A binder approaching this site on anhydro-N-acetylmuramic acid kinase from Clostridia meets a chemically mixed surface. Hydrophobic side chains on the strands lie among charged and polar groups on the neighbouring loops and helices. The problem is to cover the nonpolar patches while giving partners to the polar groups that lose their water. The binder here is a nanobody, and all the structures and binding effects described are inferred by computation, not observed in experiments.

Target sequence: MYPQMEILETQNCILRPITLDDVDDLYEYYSKPDVVKFLPIKVHKTPSDTTRFIKSFFINNYERGRIGHYAVLLKNQNKVIGNVGFNNISQNATNGEIGICLNPDFWGNNLAYELTEVLLQYGFNKLNLNYIYAITYNDNIYSKRYLEKLNFTHNNDFVKRFKNLNNKTVKCNKFVLYRNDYTK

Starting nanobody: EVQLVESGGGLVQAGDSLRLSCTASGRTLYNDVVAWFRQAPGKEREFVSVILQKMRVTDYADSVRGRFSISADSAKNTVYLQMNSLKPEDTAVYYCAVGELTLSFRFGKPEDYDHWGQGTQVTVSS

Co-folded model of the target and the binder:
């Protein structure tokens, strides 16, 4: 359907475009407050919230010809356990922002590293990006440690106001990995 | 016991279309990794396309992306490869292969597939 969304494969996972058939599996984790704690997203209260989210943030990007997020499936299960991918790729295709969201039932299995590594490999080697970055909330200590372990360097801090969260202001950290520092 | 039968190959001109079929007996394709590979004379077998029906996954080699389309009819236990805008470099024997998805399965590696069809010849003349 979306030729720009090439399937990605890791040792343990298959990454494919998100579809509306994924609503129940995504709702399972987007309905948990711990999942959205560090994301600019309100917790989903019904599957209809997840349907609108899939249409607005995933399918809309695909329809615009953009490379966006993937559904994450474990190879040995028919279950979507998260979503990972590019939140944005610059118009001149020089850089991209990555994001990851995993069902808490699957945290702690090194899957985040495995999934981020395939995005780095794809972004640098296939898309020829010059750098890849991630934006985290300042108090998300686990995300910051995780990015540093992947050789991302803290670039700068800023404050962002999220209108969709009743104008909540959040201190954010930008982490960057340049192509020349990517050795894998 | 397990048999994969390809059909739909033939001789066509550049720019033409063909539709290949792969029908299985002794094994239900819905739950498996099903792929098309091709082998041109003097070359190694190369990955063309893959489908995982249950997981709603399809993918293609870069050389055929946008021209070829893989699909399935689970009721007929059959996988199809629609080949459009054929080029002389698409000339090859096309093979259907099936494998059980494991944690280390690699879609593009022939050695990870456990059953193969006999192949169907596709010849594209200029």
């Amino acid at each position: 359907m979306y030729p720009q969304m090439e399937i990605l494969e890791t040792q343990n996972c298959i990454l494919r475009p998100i579809t509306l058939d994924d609503v129940d599996d995504l709702y399972e984790y987007y309905s948990k407050p711990d999942v959205v704690k560090f994301l600019p997203i309100k917790v989903h209260k019904t599957p209809s919230d997840t349907t609108r989210f899939i249409k607005s943030f995933f399918i809309n990007n695909y329809e615009r010809g953009r490379i966006g997020h993937y559904a994450v499936l474990l190879k040995n299960q028919n279950k979507v356990i998260g979503n990972v991918g590019f939140n944005n790729i610059s118009q001149n295709a020089t850089n991209g922002e990555i994001g990851i969201c995993l069902n808490p039932d699957f945290w702690g299995n090194n899957l985040a590293y495995e999934l981020t590594e395939v995005l780095l490999q794809y972004g640098f080697n296939k898309l020829n990006l010059n750098y890849i970055y991630a934006i985290t909330y300042n108090d998300n200590i686990y995300s910051k440690r995780y990015l540093e372990k992947l050789n991302f360097t803290h670039n700068n801090d800023f404050v962002k106001r999220f209108k969709n969260l009743n104008n909540k202001t959040v201190k954010c950290n930008k982490f960057v990995l340049y192509r020349n520092d990517y050795t894998k | 016991e397990v048999q994969l039968v390809e059909s739909g190959g033939g001789l066509v001109q550049a720019g033409d279309s063909l539709r290949l079929s792969c029908t299985a007996s002794g094994r239900t394709l819905y739950n498996d990794v099903v792929a098309w590979f091709r082998q041109a004379p003097g070359k190694e077998r190369e990955f063309v396309s893959v489908i995982l029906q249950k997981m709603r996954v399809t993918d293609y080699a870069d050389s055929v992306r946008g021209r070829f389309s893989i699909s399935a009819d689970s009721a007929k236990n059959t996988v199809y490869l629609q080949m459009n805008s054929l080029k002389p470099e698409d000339t090859a024997v096309y093979y259907c292969a099936v494998g059980e998805l494991t944690l280390s399965f690699r879609f593009g590696k022939p050695e990870d597939y456990d059953h193969w069809g006999q192949g169907t010849q596709v010849t594209v003349s200029s």

Residues are numbered sequentially along each chain, without an antibody numbering scheme. In the starting model, the binder's CDR2 lies against target I7, I14, R16 and L73, and its CDR3 against target E9, I14 and K75. Framework residues D62 and R65 form salt bridges with target K126 and E6, respectively. Each variant is built on the current lead, the best design so far, and compared with it.

## Variant 1: position 58

With T to L at position 58, in CDR2, the binder is predicted to be a stronger hit than the starting design. Both side chains only graze target I7, so direct packing does not explain the gain. Nearby, the backbone of binder K54 acquires a hydrogen bond to target N78, which may reflect a small adjustment of the loop. This variant becomes the current lead.

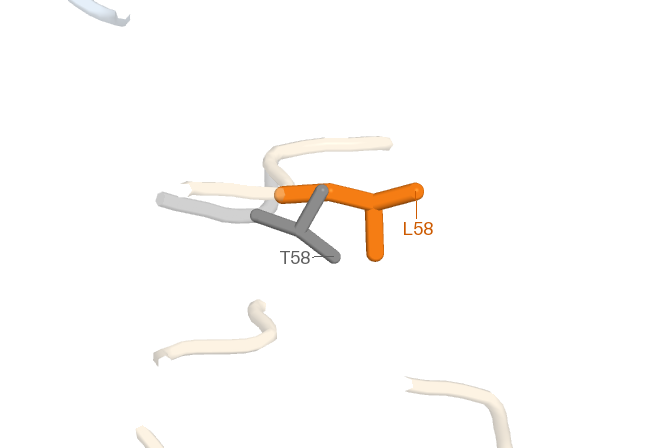
T to L at position 58, with the old side chain gray and the new one orange; target residues, blue in these close-ups, are too distant to appear here. Each close-up shows one of several predicted models, with close polar atoms joined by dashes; some don't hold up in repeat predictions, and the text doesn't count them.

## Variant 2: positions 55 and 107

Together, M to K at position 55 in CDR2 and F to L at position 107 in CDR3 make the binder much stickier toward the target in the model. M55 packs against target I14 and L73. K55 gives up I14, packs against L73 and K75, and adds hydrogen bonds to the backbone of target L74 and Q77, while keeping the backbone hydrogen bond to R16. Lysine plausibly suits this spot because its hydrocarbon stem can pack while its amino group reaches backbone carbonyls.

L107 covers target E9 and I14 as phenylalanine does, and adds a backbone hydrogen bond to E9. Binder L103 gains contact with target N12, while K54 loses its new hydrogen bond and D59 loses contact with target E6 and its hydrogen bond to the I7 backbone. Neither replacement can be credited alone, and both enter the current lead.

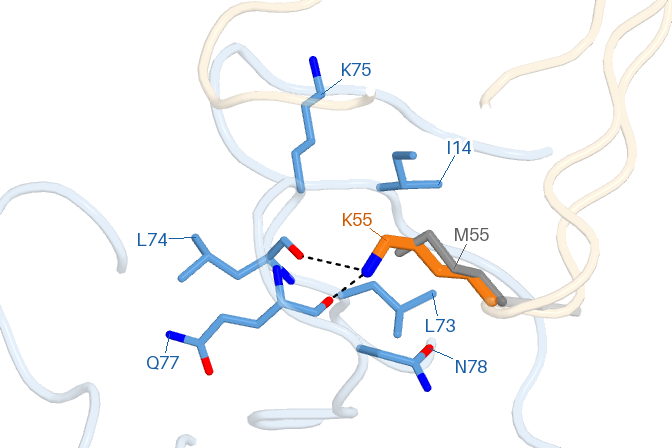
M to K at position 55, with target I14, L73, L74, K75, Q77 and N78.

## Variant 3: position 54

For the variant with K to T at position 54, the predicted strength of binding shrinks sharply. In the current lead, this CDR2 lysine rests against target N78. With threonine, no reliable binding arrangement emerges. A short, branched side chain may fail to reach N78 or may disturb the loop, but there are no new contacts to check either idea against. K54 stays.

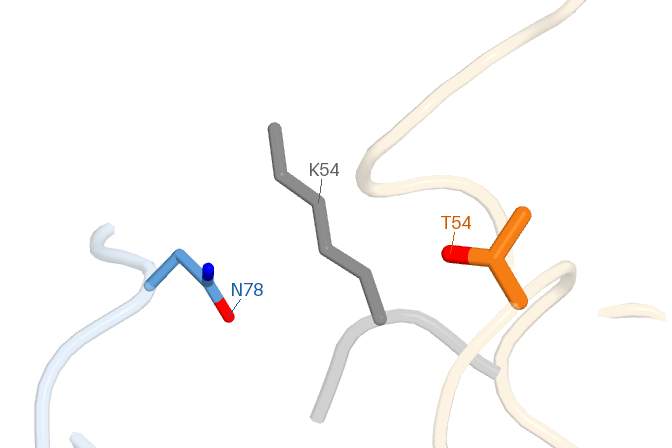
K to T at position 54 beside target N78, with the variant overlaid on the earlier design's pose.

## Variant 4: positions 102 and 106

The computed effect of T to W at position 102 with R to Y at position 106 is strongly detrimental. Both original CDR3 residues sit at the margin of the interface: T102 brushes target K75, and R106 brushes E9 and K75. The variant cannot be placed on the target with confidence. Two aromatic rings may crowd the loop, or the lost arginine charge may matter near E9. The pair is discarded.

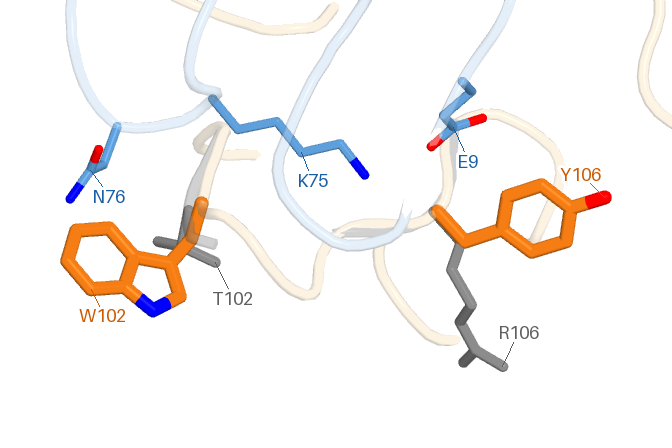
T to W at position 102 and R to Y at position 106, overlaid on the earlier design's pose, with target E9, K75 and N76.

## Variant 5: positions 106 and 107

R to T at position 106 and L to G at position 107 render the binder far less potent in predicted binding. Again the model finds no dependable pose. Glycine removes the side chain that covers target E9 and I14, and it may loosen the backbone that bonds to E9. However, this variant and the previous one both lose R106, so the arginine could matter more than its slight contacts suggest. The current lead keeps both residues.

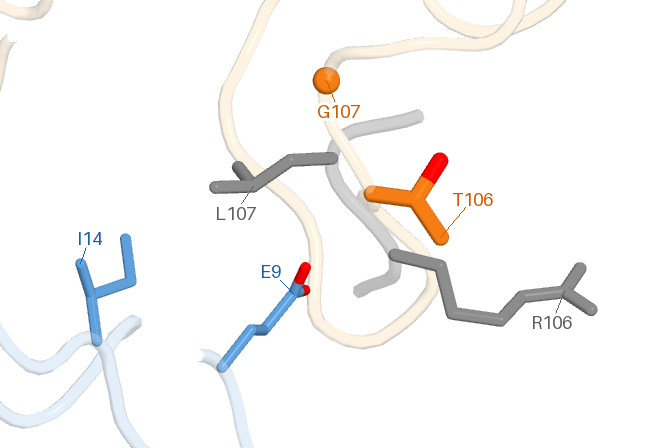
L to G at position 107 and R to T at position 106, with target E9 and I14.

## Variant 6: positions 58 and 105

Introducing L to P at position 58 and F to M at position 105 greatly decreases the predicted affinity. Locally little changes: P58 still grazes target I7, and M105 keeps the backbone hydrogen bond to target K75. Yet the binder shifts. Its L52 meets I7, K54 leaves target N78, and K55 loses its hydrogen bonds to target R16 and Q77, instead lying against R16 with like charges close together. Proline restricts the backbone and could distort CDR2, although the methionine may also contribute. Neither is kept.

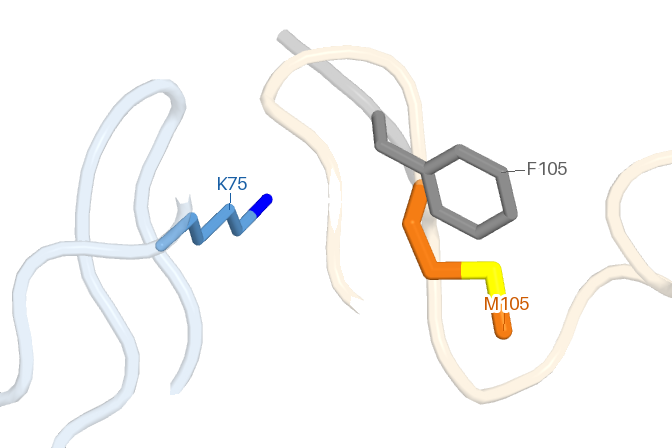
F to M at position 105, with target K75.

## Variant 7: positions 55 and 103

With K to H at position 55 and L to R at position 103, the binder is predicted to be a hit comparable to the current lead. H55 keeps the backbone hydrogen bond to target R16 and the packing on L73, trades K75 for N78, and lacks the lysine's bonds to L74 and Q77. In CDR3, R103 still packs on target L74 and N76 and turns the contact with N12 into a hydrogen bond. Both positions may be tolerant, or a gain at one may offset a loss at the other. The current lead stands.

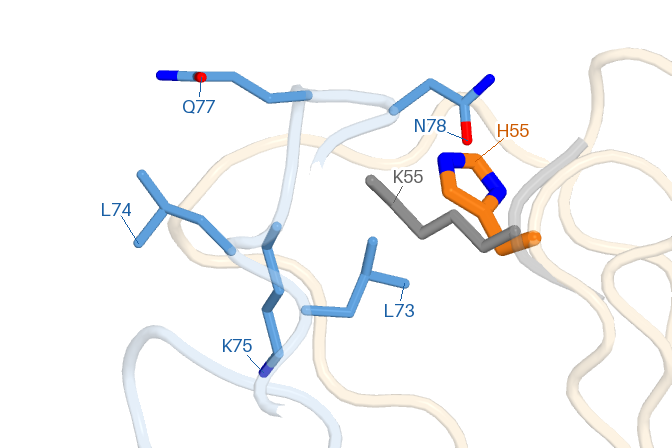
K to H at position 55, with target L73, L74, K75, Q77 and N78.

## Variant 8: position 105

F to V at position 105 leaves the modelled binder less sticky toward the target. Both residues make the same backbone hydrogen bond to target K75, so the contacts do not account for the loss. The ring may help support CDR3 in a way that a small, branched side chain cannot. F105 is retained.

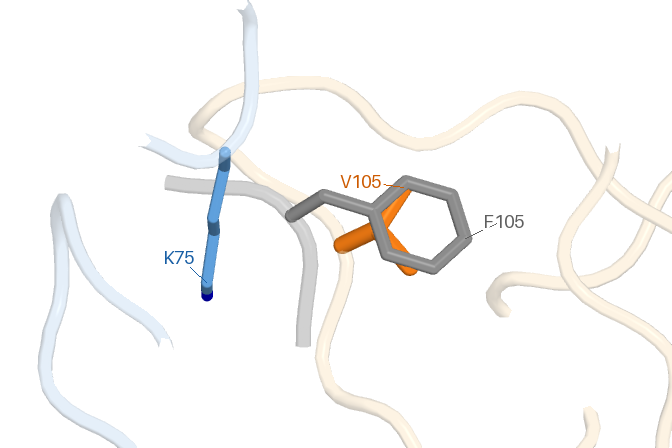
F to V at position 105, with target K75.

## Variant 9: positions 59 and 101

For the variant with D to S at position 59 and L to G at position 101, the computed strength of binding falls steeply. In CDR2, S59 packs on target I7 just as aspartate does. In CDR3, L101 lies against target I14 and K75, whereas G101 only skims K75 and N76, and the binder changes its pose. Lost hydrophobic cover over I14 is the likelier cause, though the two replacements are not separated. Both are dropped.

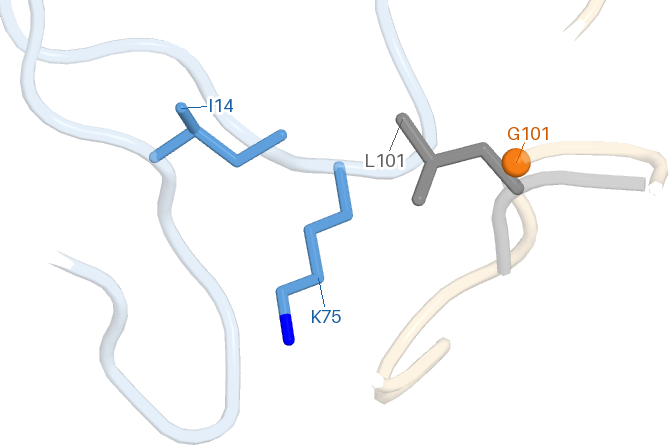
L to G at position 101, with target I14 and K75.

## Variant 10: position 103

The predicted effect of L to W at position 103 is detrimental. Leucine packs against target N12, L74 and N76. Tryptophan keeps N12 and N76 and adds a hydrogen bond to N12, but loses L74. The broad, rigid ring may fit awkwardly between these target residues, at a cost the new bond does not repay. L103 stays.

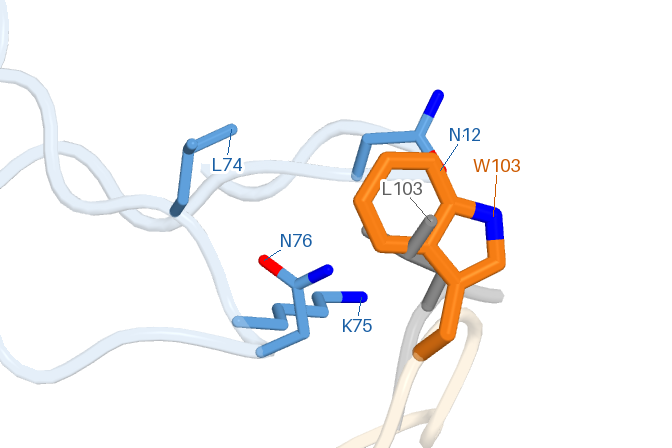
L to W at position 103, with target N12, L74, K75 and N76.

## Variant 11: position 101

L to W at position 101 is predicted to render the binder much less potent at binding the target. Tryptophan preserves the packing on target I14 and K75 and adds a hydrogen bond to the K75 backbone. Binder K54 also regains its bond to N78, while L58 reaches target M1 and L103 reaches K75. But L103 leaves N12, and two backbone hydrogen bonds disappear, from binder F105 to K75 and from L107 to E9. The larger ring seems to displace the rest of CDR3, and the replacement is rejected.

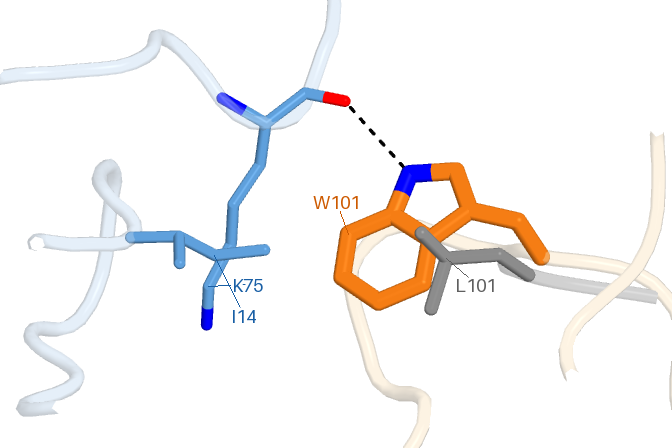
L to W at position 101, with target I14 and K75 and the old binder overlaid on the new pose.

## Variant 12: position 56

Introducing R to Q at position 56 leaves the predicted affinity about unchanged. This CDR2 arginine packs on target D21 and forms salt bridges with D21 and D22, but it also lies near the positive target R16. Glutamine simply packs on R16. Losing attraction and repulsion together may roughly balance, and salt bridges exposed to water often contribute little. The current lead keeps R56.

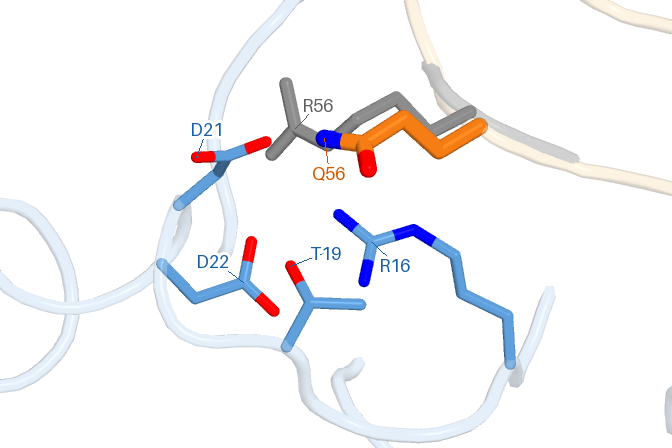
R to Q at position 56, with target R16, T19, D21 and D22.

## Variant 13: positions 101 and 104

With L to Y at position 101 and S to A at position 104, the binder is expected to be a weaker hit than the current lead. Y101 still packs on target I14 and K75, but A104 loses the serine's main-chain hydrogen bond with the backbone of target Q11. Binder K54, K55 and R65 gain contacts with target N78, K75 and P3, respectively. Meanwhile, L103, F105 and L107 lose the same contacts as with W101. That repetition suggests an aromatic ring at 101 unsettles CDR3, though the alanine may share responsibility. Neither is adopted.

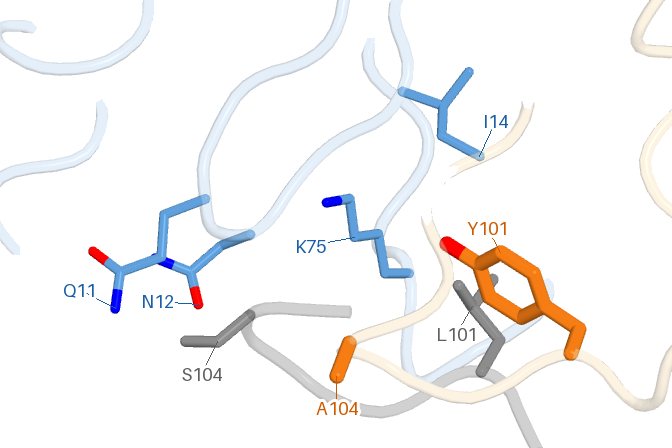
L to Y at position 101 and S to A at position 104, with target Q11, N12, I14 and K75.

## Variant 14: position 103

In the model, L to V at position 103 makes the binder about as sticky toward the target as before. Valine keeps only the packing on target N76, giving up N12 and L74. Those contacts therefore appear dispensable, and tryptophan's earlier penalty more likely comes from its shape than from losing L74. The current lead is unchanged.

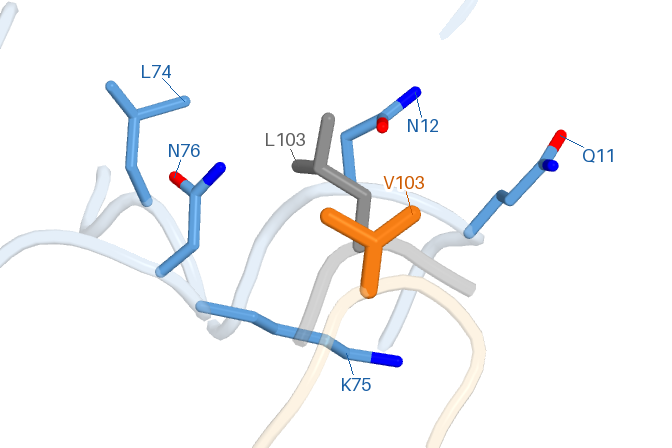
L to V at position 103, with target Q11, N12, L74, K75 and N76.

## Variant 15: position 59

For the variant with D to G at position 59, the predicted strength of binding grows. Aspartate packs on target I7, whereas glycine scarcely reaches it, and binder R65 now lies near the like charge of target K126. These changes do not explain the improvement. Removing a carboxylate near hydrophobic I7 and acidic E6 may help, as may extra backbone freedom. Serine also removes that charge, but any benefit could be masked by its pairing with G101. This variant becomes the current lead.

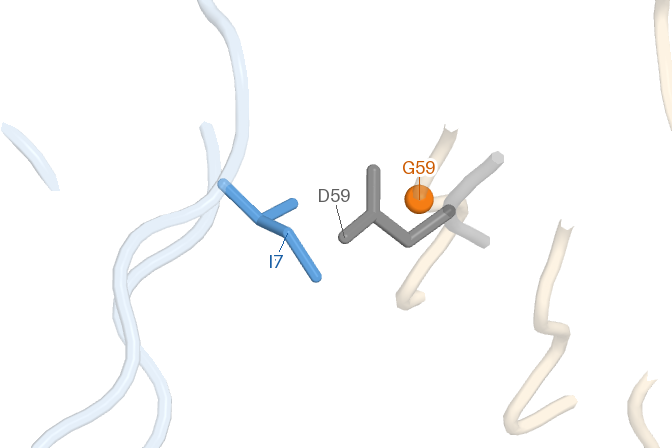
D to G at position 59, with target I7.

## What the target asks of a binder

The best design overall is variant 15, which carries M to K at position 55, T to L at 58, D to G at 59 and F to L at 107. It has a confidently modelled interface and is predicted to bind far better than the starting nanobody.

Final sequence: EVQLVESGGGLVQAGDSLRLSCTASGRTLYNDVVAWFRQAPGKEREFVSVILQKKRVLGYADSVRGRFSISADSAKNTVYLQMNSLKPEDTAVYYCAVGELTLSFRLGKPEDYDHWGQGTQVTVSS

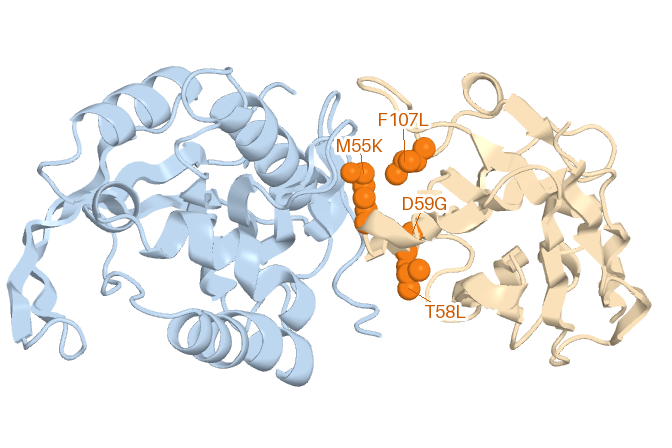
The final complex, with the target pale blue, the binder pale orange and the side chains that differ from the start as orange spheres.

The predictions favor medium-sized aliphatic side chains around target I14. Binder L101 and L107 provide these, along with V57, which is never varied. Position 101 is best left as leucine: tryptophan is strongly disfavored, and the variants containing tyrosine or glycine also fare worse. The preferred CDR3 arrangement keeps backbone hydrogen bonds to target K75 and E9, with phenylalanine at 105 and R106 left in place. A new hydrogen bond is a poor trade when it disturbs this arrangement.

In CDR2, the models favor lysine at 54 against target N78, and a residue at 55 that holds the backbone bond to R16 while reaching the target's 73 to 78 stretch, as lysine does. Leucine at 58 and glycine at 59 are preferred, while proline at 58 is suspect. There is more freedom at 56, where glutamine can stand in for arginine, and at 103, which accepts valine and, alongside H55, arginine, but disfavors tryptophan. The framework salt bridges to target E6 and K126 remain in the final model, although their contribution is untested.